Mutations in a minibinder against a probable molybdenum cofactor guanylyltransferase

The target was a probable molybdenum cofactor guanylyltransferase from Acidobacteriota.

Target sequence: MSLIDGFVLAGGQSRRMGQDKAALLLGGRTLIDRAAGAMFSIANTVYLVGNSNDAINSLPIIQDHPIMGDARGAIVGLYTALVSAKTEWIAVLACDLPFVTGELMTRMVDILRHCLDSEMNHIDAIFAEQPDGRNQPLCGLYRRDPCLPKVETMLSDGEWRIQRLRERLQVRVIGFSEIKDIQGSEFLFLNLNTPEEYRAAVEIEKMRLRPAFLNPR

Starting binder sequence: GELAELLKEVFEELLEKEEELDKGEFEKVWKIGGYNIHFFLDISELVLAITDKKGKLKFKVKRTREEIAEFKSWKELFEAILKELEEVEEE

This is the structural model for those sequences.
Amino acid sequence: MSLIDGFVLAGGQSRRMGQDKAALLLGGRTLIDRAAGAMFSIANTVYLVGNSNDAINSLPIIQDHPIMGDARGAIVGLYTALVSAKTEWIAVLACDLPFVTGELMTRMVDILRHCLDSEMNHIDAIFAEQPDGRNQPLCGLYRRDPCLPKVETMLSDGEWRIQRLRERLQVRVIGFSEIKDIQGSEFLFLNLNTPEEYRAAVEIEKMRLRPAFLNPR
Amino acid sequence: GELAELLKEVFEELLEKEEELDKGEFEKVWKIGGYNIHFFLDISELVLAITDKKGKLKFKVKRTREEIAEFKSWKELFEAILKELEEVEEE
């Protein structure tokens, strides 16, 4: 399995949370830092995608690609990652999924390796189906070369809804049964888009706190 | 080598903050010597990554909670990581 570039999608603005959602703190870390930590578990280079104040960021920043001018939403970030990618496969993670961990990202890469060693070696992408039946394309692995032109066509068709990727790509969908053994799996794909969701996330984070890793005495 | 000396300085700072590390979640990035040293500790694992100023990875260590528990102290763990980096730099 070759190296994987990782792309954290910060977005430009969140209209429901104001303009600084990516700077929100959860458990003492920004949403960007949480996503970066998860991505470093499987990626060699981790980039931040989006319009951001780069003065204090530790990640290399890639601005949204201007090719579609008026296109908006997470699809632009995905496209930017695909255009910028230097590896055959990339990982994509939106920072508004604060409970995605390195353990989940590692599981997804392991599943990819099995696919590539099997008859399913012609897939374009891997992402999860949530327990409620919705896809989570913003936590996924993408094959650059086949995905790029299909996303370009999607953009030129005026389809900006990222959920429609399933209709355009050959996707290996990870069922919840394949990840339910991961600690905290019921919260892995919880989005953080509203103040109510932020308050819920704070309570979930408090319940997940663990004793120190080391035996101090 | 050069990276190991920079990482040693980072680890000396971290050892002064053991109470924060003991809480099980800690993250910091040091911009030092033309590199970024990333330290990510969460409930399941530790990831340490060293990148150059363009974001290219120079060194990475991942340790699960179970692997970390095999060490008796943060100092012992950090010394093991430094030894790994020194071996990589010799190559």
């Amino acid at each position: 399995m070759s190296l994987i570039d990782g792309f954290v999608l910060a977005g430009g603005q969140s209209r429901r949370m104001g303009q600084d959602k990516a700077a929100l703190l959860l458990g003492g870390r920004t949403l960007i830092d949480r996503a970066a930590g998860a991505m470093f578990s499987i990626a060699n280079t981790v980039y931040l995608v989006g319009n951001s104040n780069d003065a204090i960021n530790s990640l290399p920043i890639i601005q949204d690609h201007p090719i579609m001018g008026d296109a908006r939403g997470a699809i632009v970030g995905l496209y930017t990652a695909l255009v910028s990618a230097k590896t055959e496969w990339i990982a994509v993670l939106a920072c508004d999924l604060p409970f995605v961990t390195g353990e989940l990202m590692t599981r997804m890469v392991d599943i990819l390796r099995h696919c590539l060693d099997s008859e399913m070696n012609h897939i374009d992408a891997i992402f999860a189906e949530q327990p409620d039946g919705r896809n989570q394309p913003l936590c996924g692995l993408y094959r650059r070369d086949p995905c790029l032109p299909k996303v370009e066509t999607m953009l030129s068709d005026g389809e900006w809804r990222i959920q429609r990727l399933r209709e355009r790509l050959q996707v290996r969908v990870i069922g919840f049964s394949e990840i339910k053994d991961i600690q905290g799996s019921e919260f892995l794909f919880l989005n953080l888009n509203t103040p109510e969701e932020y308050r819920a996330a704070v309570e979930i984070e408090k319940m997940r706190l663990r004793p120190a890793f080391l035996n101090p005495r | 080598g050069e990276l190991a000396e920079l990482l040693k300085e980072v680890f000396e700072e971290l050892l002064e903050k053991e109470e924060e590390l003991d809480k099980g979640e800690f993250e910091k990035v040091w911009k030092i010597g033309g590199y970024n040293i990333h330290f990510f500790l969460d409930i399941s694992e530790l990831v340490l990554a060293i990148t150059d100023k363009k974001g290219k990875l120079k060194f990475k260590v991942k340790r699960t909670r179970e692997e970390i528990a095999e060490f008796k102290s943060w100092k012992e763990l950090f010394e093991a990581i430094l030894k790994e980096l020194e071996e990589v730099e010799e190559e």

All structures and binding outcomes described here were predicted by computation, and none was measured in an experiment.

1. The first candidate changed R to K at position 65, in the binder's second helix, and was predicted to bind about as well as the starting design. R65 had rested against target F213, close to the like charge of target R210. Lysine kept the positive charge but formed a hydrogen bond to target Q183 instead, apparently an even exchange. The starting design remained the reference.

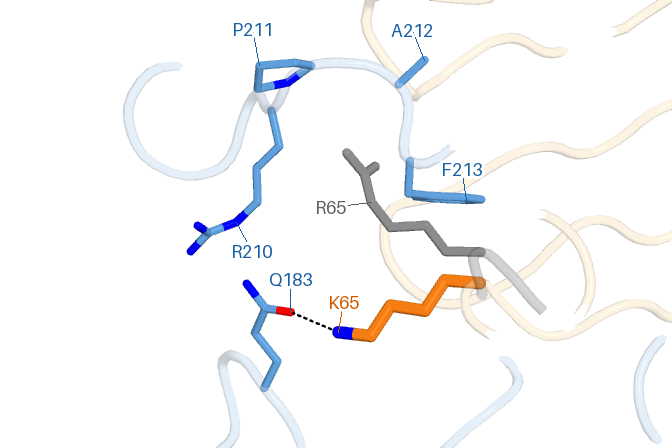
R to K at binder position 65 near target Q183, R210 and F213, with the old side chain in gray, the new one in orange and target residues in blue. The close-ups each come from a single predicted structure, whose polar contacts are dashed; the discussion ignores those that don't recur across predictions.

2. Mutating K to F at position 54, in a binder loop, was predicted to weaken binding. K54 had only grazed target P60, and with phenylalanine the binder could not be placed confidently on the target. So marginal a contact does not explain the result, although an aromatic ring may be poorly suited to a largely exposed loop site.

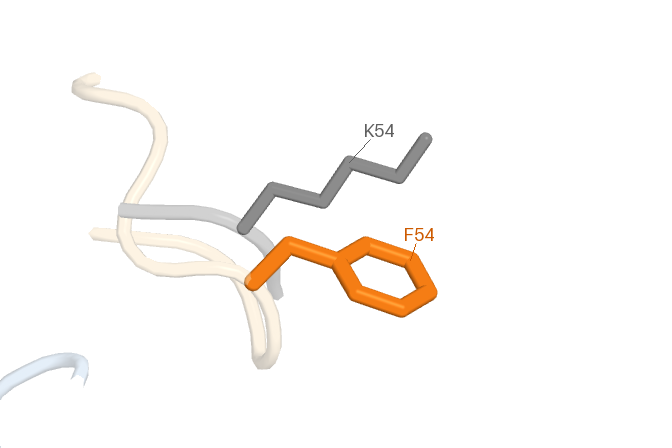
K to F at binder position 54, with no target residue near enough to be shown.

3. H to F at position 38, in the binder's second strand, was predicted to strengthen binding. Histidine had packed against target F40 and S58, and phenylalanine kept these contacts while also reaching target L59. Binder N36 took up a contact with target S58 as binder V29 lost one. A fully nonpolar ring probably suited the hydrophobic side chains of target F40 and L59 better. This candidate became the reference.

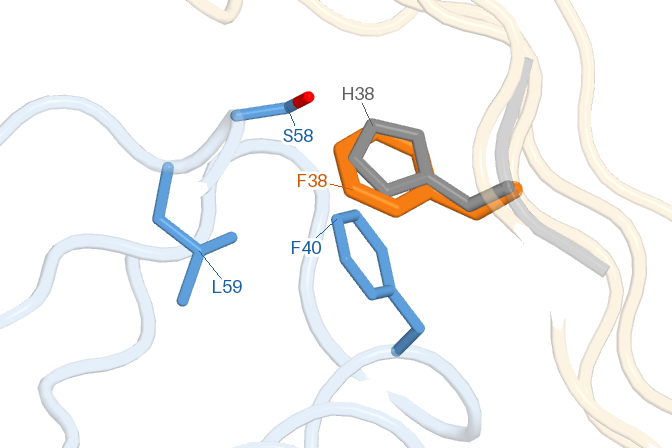
H to F at binder position 38, beside target F40, S58 and L59.

4. Repeated on the new reference, R to K at position 65 left predicted binding essentially unchanged. Here arginine had hydrogen-bonded to the backbone of target P211 and A212 and lain against target P211 and F213, whereas lysine made no stable contact. These particular interactions therefore seemed dispensable, and the mutation was not kept.

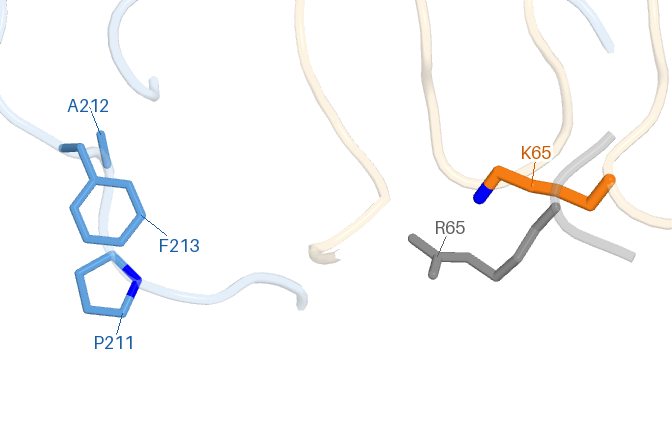
R to K at binder position 65, near target P211, A212 and F213.

5. The mutation of G to W at position 24, in the loop after the binder's first helix, was predicted to weaken binding. Glycine had made only glancing contact with target F213. Tryptophan might have stacked on that ring, but no reliable arrangement of the complex emerged. The loop may have needed the backbone freedom of glycine or lacked room for so large a side chain.

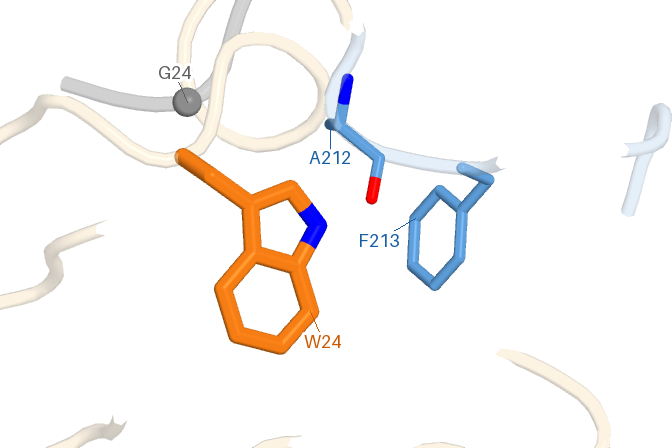
G to W at binder position 24, near target A212 and F213.

6. Weaker binding was predicted for R to A at position 65. Alanine lost the arginine's contacts with target P211, A212 and F213 and only brushed target L214. The target's C-terminal tail also engaged differently: binder W74 moved from target L214 to P216, binder I68 met target P216, and binder S73 formed a backbone hydrogen bond with target R217. Since lysine had been tolerated without a stable contact, length or positive charge at this site may have mattered more than any specific bond.

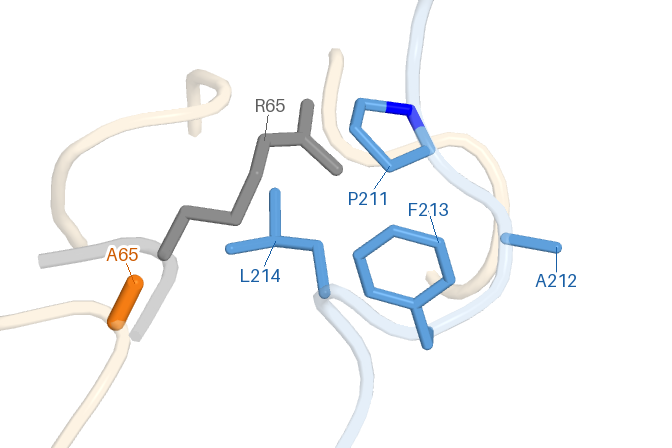
R to A at binder position 65, with target P211, A212, F213 and L214.

7. K to R at position 31, in the binder's first strand, made no appreciable difference to predicted binding. Lysine had simply packed against target S58. Arginine hydrogen-bonded to that residue and to the backbone of target A55, I56 and N57, and it also packed against target I56. The cost of displacing water and immobilizing a long side chain may have offset these added bonds. The reference kept K31.

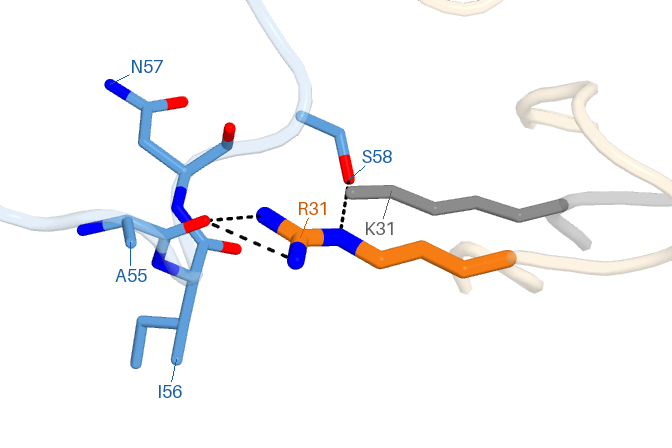
K to R at binder position 31, beside target A55, I56, N57 and S58.

8. Replacing G with Q at position 55, in a binder loop, was predicted to weaken binding. Glycine had lain at the edge of contact with target T45 and P60, while glutamine packed against target P60. Elsewhere, binder E27 gained a salt bridge to target R29, binder N36 gained a hydrogen bond to target S58, and binder W74 shifted from target L214 to A212. These changes offer no clear explanation, but the loop may have relied on a backbone conformation that favors glycine.

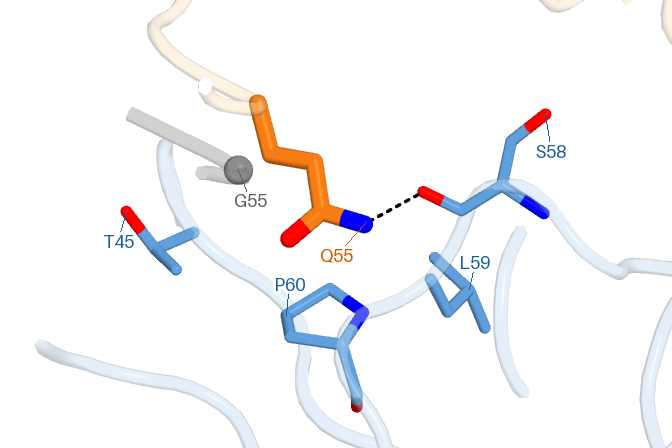
G to Q at binder position 55, near target T45, S58, L59 and P60.

9. L to P at position 57, in the same binder loop, was predicted to strengthen binding greatly. Both residues packed against target N44, and the only other change was the loss of the hydrogen bond from binder R65 to the backbone of target P211. The contacts thus did not account for the gain. Proline restricts the backbone and may have held the loop in a shape suited to the target. The candidate, carrying F38 and P57, became the reference.

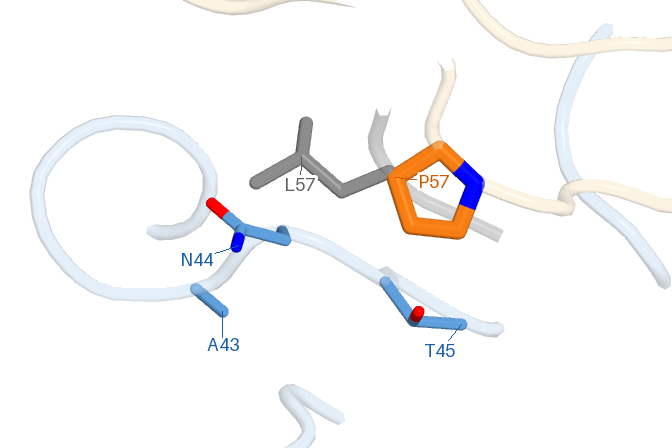
L to P at binder position 57, next to target A43, N44 and T45.

10. Changing P to S at position 57 was predicted to weaken binding. Serine still packed against target N44, as leucine and proline had. With the same contact partner for all three residues, the advantage of proline more plausibly lay in its rigid ring. P57 was retained.

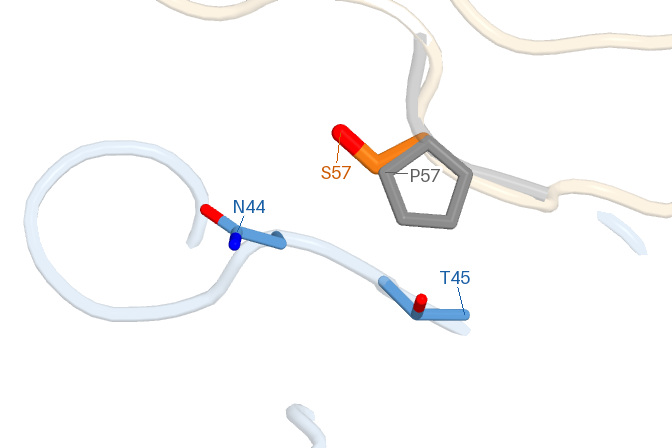
P to S at binder position 57, next to target N44 and T45.

11. For F to Y at position 38, the prediction was weaker binding. Tyrosine preserved the packing against target F40, S58 and L59 and added a hydrogen bond to the backbone of target S58. Binder N36 lost its contact with target S58, while binder R65 regained its bond to the backbone of target P211. The hydroxyl may have crowded the site or paid too much for leaving water, consistent with a preference for a nonpolar ring.

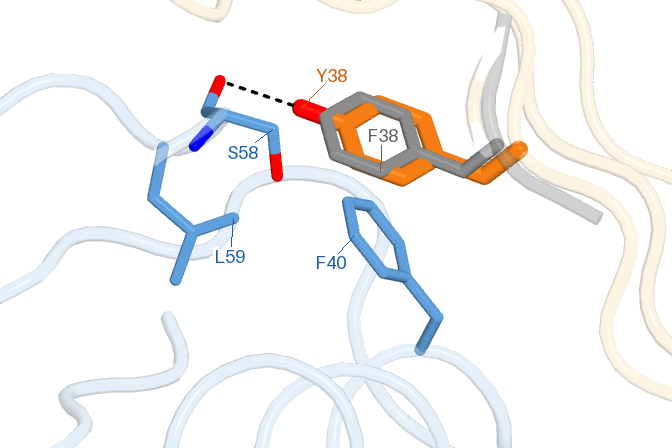
F to Y at binder position 38, beside target F40, S58 and L59.

12. V to S at position 47, in the binder's third strand, was predicted to weaken binding severely. Valine had packed against target F40 and S41, on the helix facing the binder's sheet. With serine, no confident model of the complex was obtained. A small polar residue probably left this hydrophobic contact unfilled, and it may also have supported the strand less well than β-branched valine.

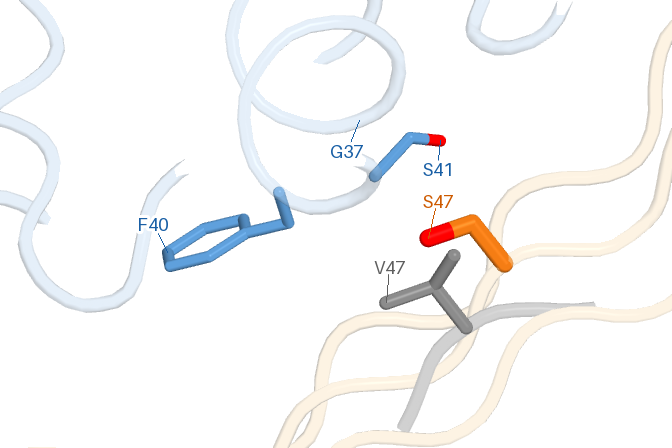
V to S at binder position 47, facing target G37, F40 and S41.

13. Reverting F to H at position 38 was predicted to weaken binding. Histidine touched target F40 but lost the phenylalanine's packing against target S58 and L59, and the salt bridge between binder E25 and target R29 also disappeared. Phenylalanine had now been favored over histidine both with and without P57, supporting the inference that this site preferred a nonpolar ring.

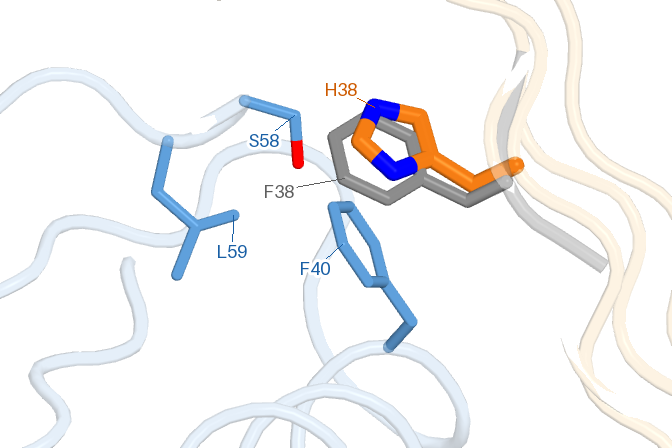
F to H at binder position 38, beside target F40, S58 and L59.

14. The candidate with F to Y at position 71, in a binder loop, was predicted to bind about as well as the reference. Phenylalanine had skimmed target P216, and tyrosine similarly skimmed target L214. Neither engaged the target's tail closely, which may be why the hydroxyl had little effect. The mutation was not carried forward.

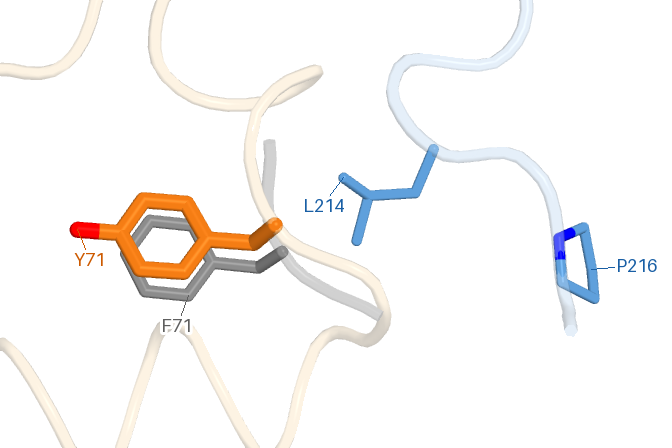
F to Y at binder position 71, near target L214 and P216.

15. Mutating S to D at position 44, in the loop between the binder's second and third strands, was predicted to weaken binding. Serine had rested against target E103. Aspartate kept that contact and hydrogen-bonded to the backbone of the same residue, but it also brought a negative charge close to the glutamate. Repulsion probably outweighed both this bond and those gained between binder R65 and the backbone of target P211 and A212.

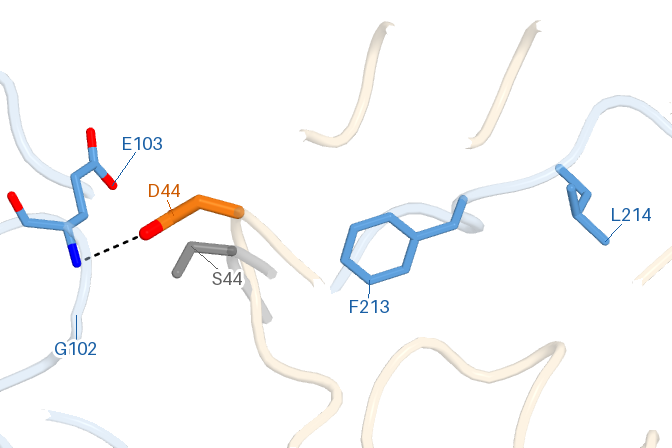
S to D at binder position 44, near target G102, E103, F213 and L214.

16. F to L at position 40, in the binder's second strand, was also predicted to weaken binding. The binder's phenylalanine had covered target A36, G37 and F40, whereas leucine no longer reached target A36. Binder S44 lost contact with target E103, and binder R65 bonded to the backbone of target P211. Alanine and glycine leave a shallow patch on the target helix, which a broad, flat ring probably filled better than leucine.

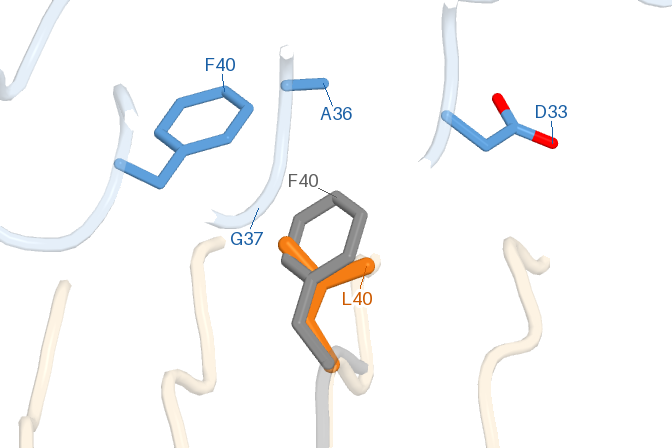
F to L at binder position 40, facing target D33, A36, G37 and F40.

17. E to S at position 27, in the binder's first strand, was predicted to strengthen binding substantially. Glutamate had formed a salt bridge with target R29 but had also pressed against the negatively charged target D33. Serine kept a packing contact with target R29 and no longer touched D33. Relief of charge repulsion or crowding was probably worth more than the lost bridge. Binder R65 regained its bond to the backbone of target P211, but this had also happened in less favorable candidates. This candidate became the reference.

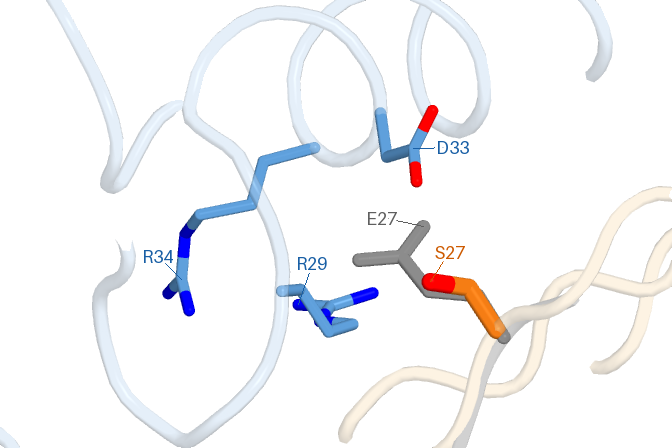
E to S at binder position 27, near target R29, D33 and R34.

18. A large loss of binding strength was predicted for K to D at position 60, in the binder's fourth strand. Lysine had hydrogen-bonded to the backbone of target F40 and A43 and to target N44, but aspartate kept only the bond to N44. Backbone carbonyls at the C-terminal end of a helix favor a positively charged donor such as lysine. Aspartate is shorter, negatively charged and unable to donate to them, which likely explains the loss. K60 was retained.

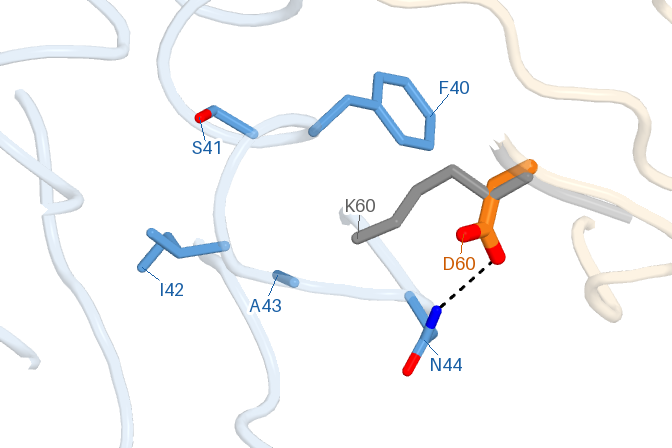
K to D at binder position 60, beside target F40, S41, I42, A43 and N44.

The best design overall was candidate 17, which combined H to F at position 38, L to P at position 57 and E to S at position 27. Its interface was modelled with confidence, and it was predicted to bind much more strongly than the starting design.

Final binder sequence: GELAELLKEVFEELLEKEEELDKGEFSKVWKIGGYNIFFFLDISELVLAITDKKGKPKFKVKRTREEIAEFKSWKELFEAILKELEEVEEE

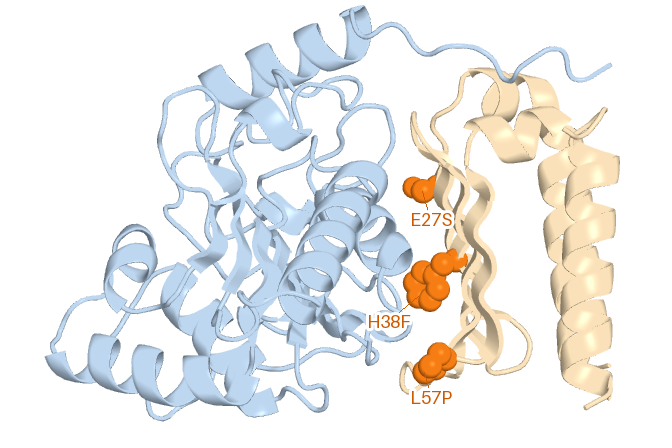
The final complex, with the target in pale blue, the binder in pale orange and the side chains that differ from the starting design as orange spheres.

The predictions favored a nonpolar sheet surface centered on target F40: phenylalanine at binder position 38 reaching target L59, phenylalanine at 40 covering target A36 and G37, and valine at 47 against target F40 and S41. They also favored lysine at binder position 60 for the backbone at the end of that target helix, proline at 57 beside target N44, and a small neutral serine at 27 near target R29 and D33. Binder position 65 accepted arginine or lysine but fared worse with alanine. In the final model, binder E45 and K62 hydrogen-bonded to target S41, binder E25 paired with target R29, R208 and R210, and binder L41, I68 and W74 packed against target F213, although none of these binder positions was varied.

The predictions disfavored acidic side chains near target D33, E103 or the helix-end carbonyls, and more polar or smaller residues in the hydrophobic patch. They also went against the larger residues tried at binder G24 and G55 and the aromatic ring tried at binder K54. Added hydrogen bonds alone did not improve predicted binding, and the favored designs instead combined nonpolar fit, compatible charges and what was probably a more rigid loop.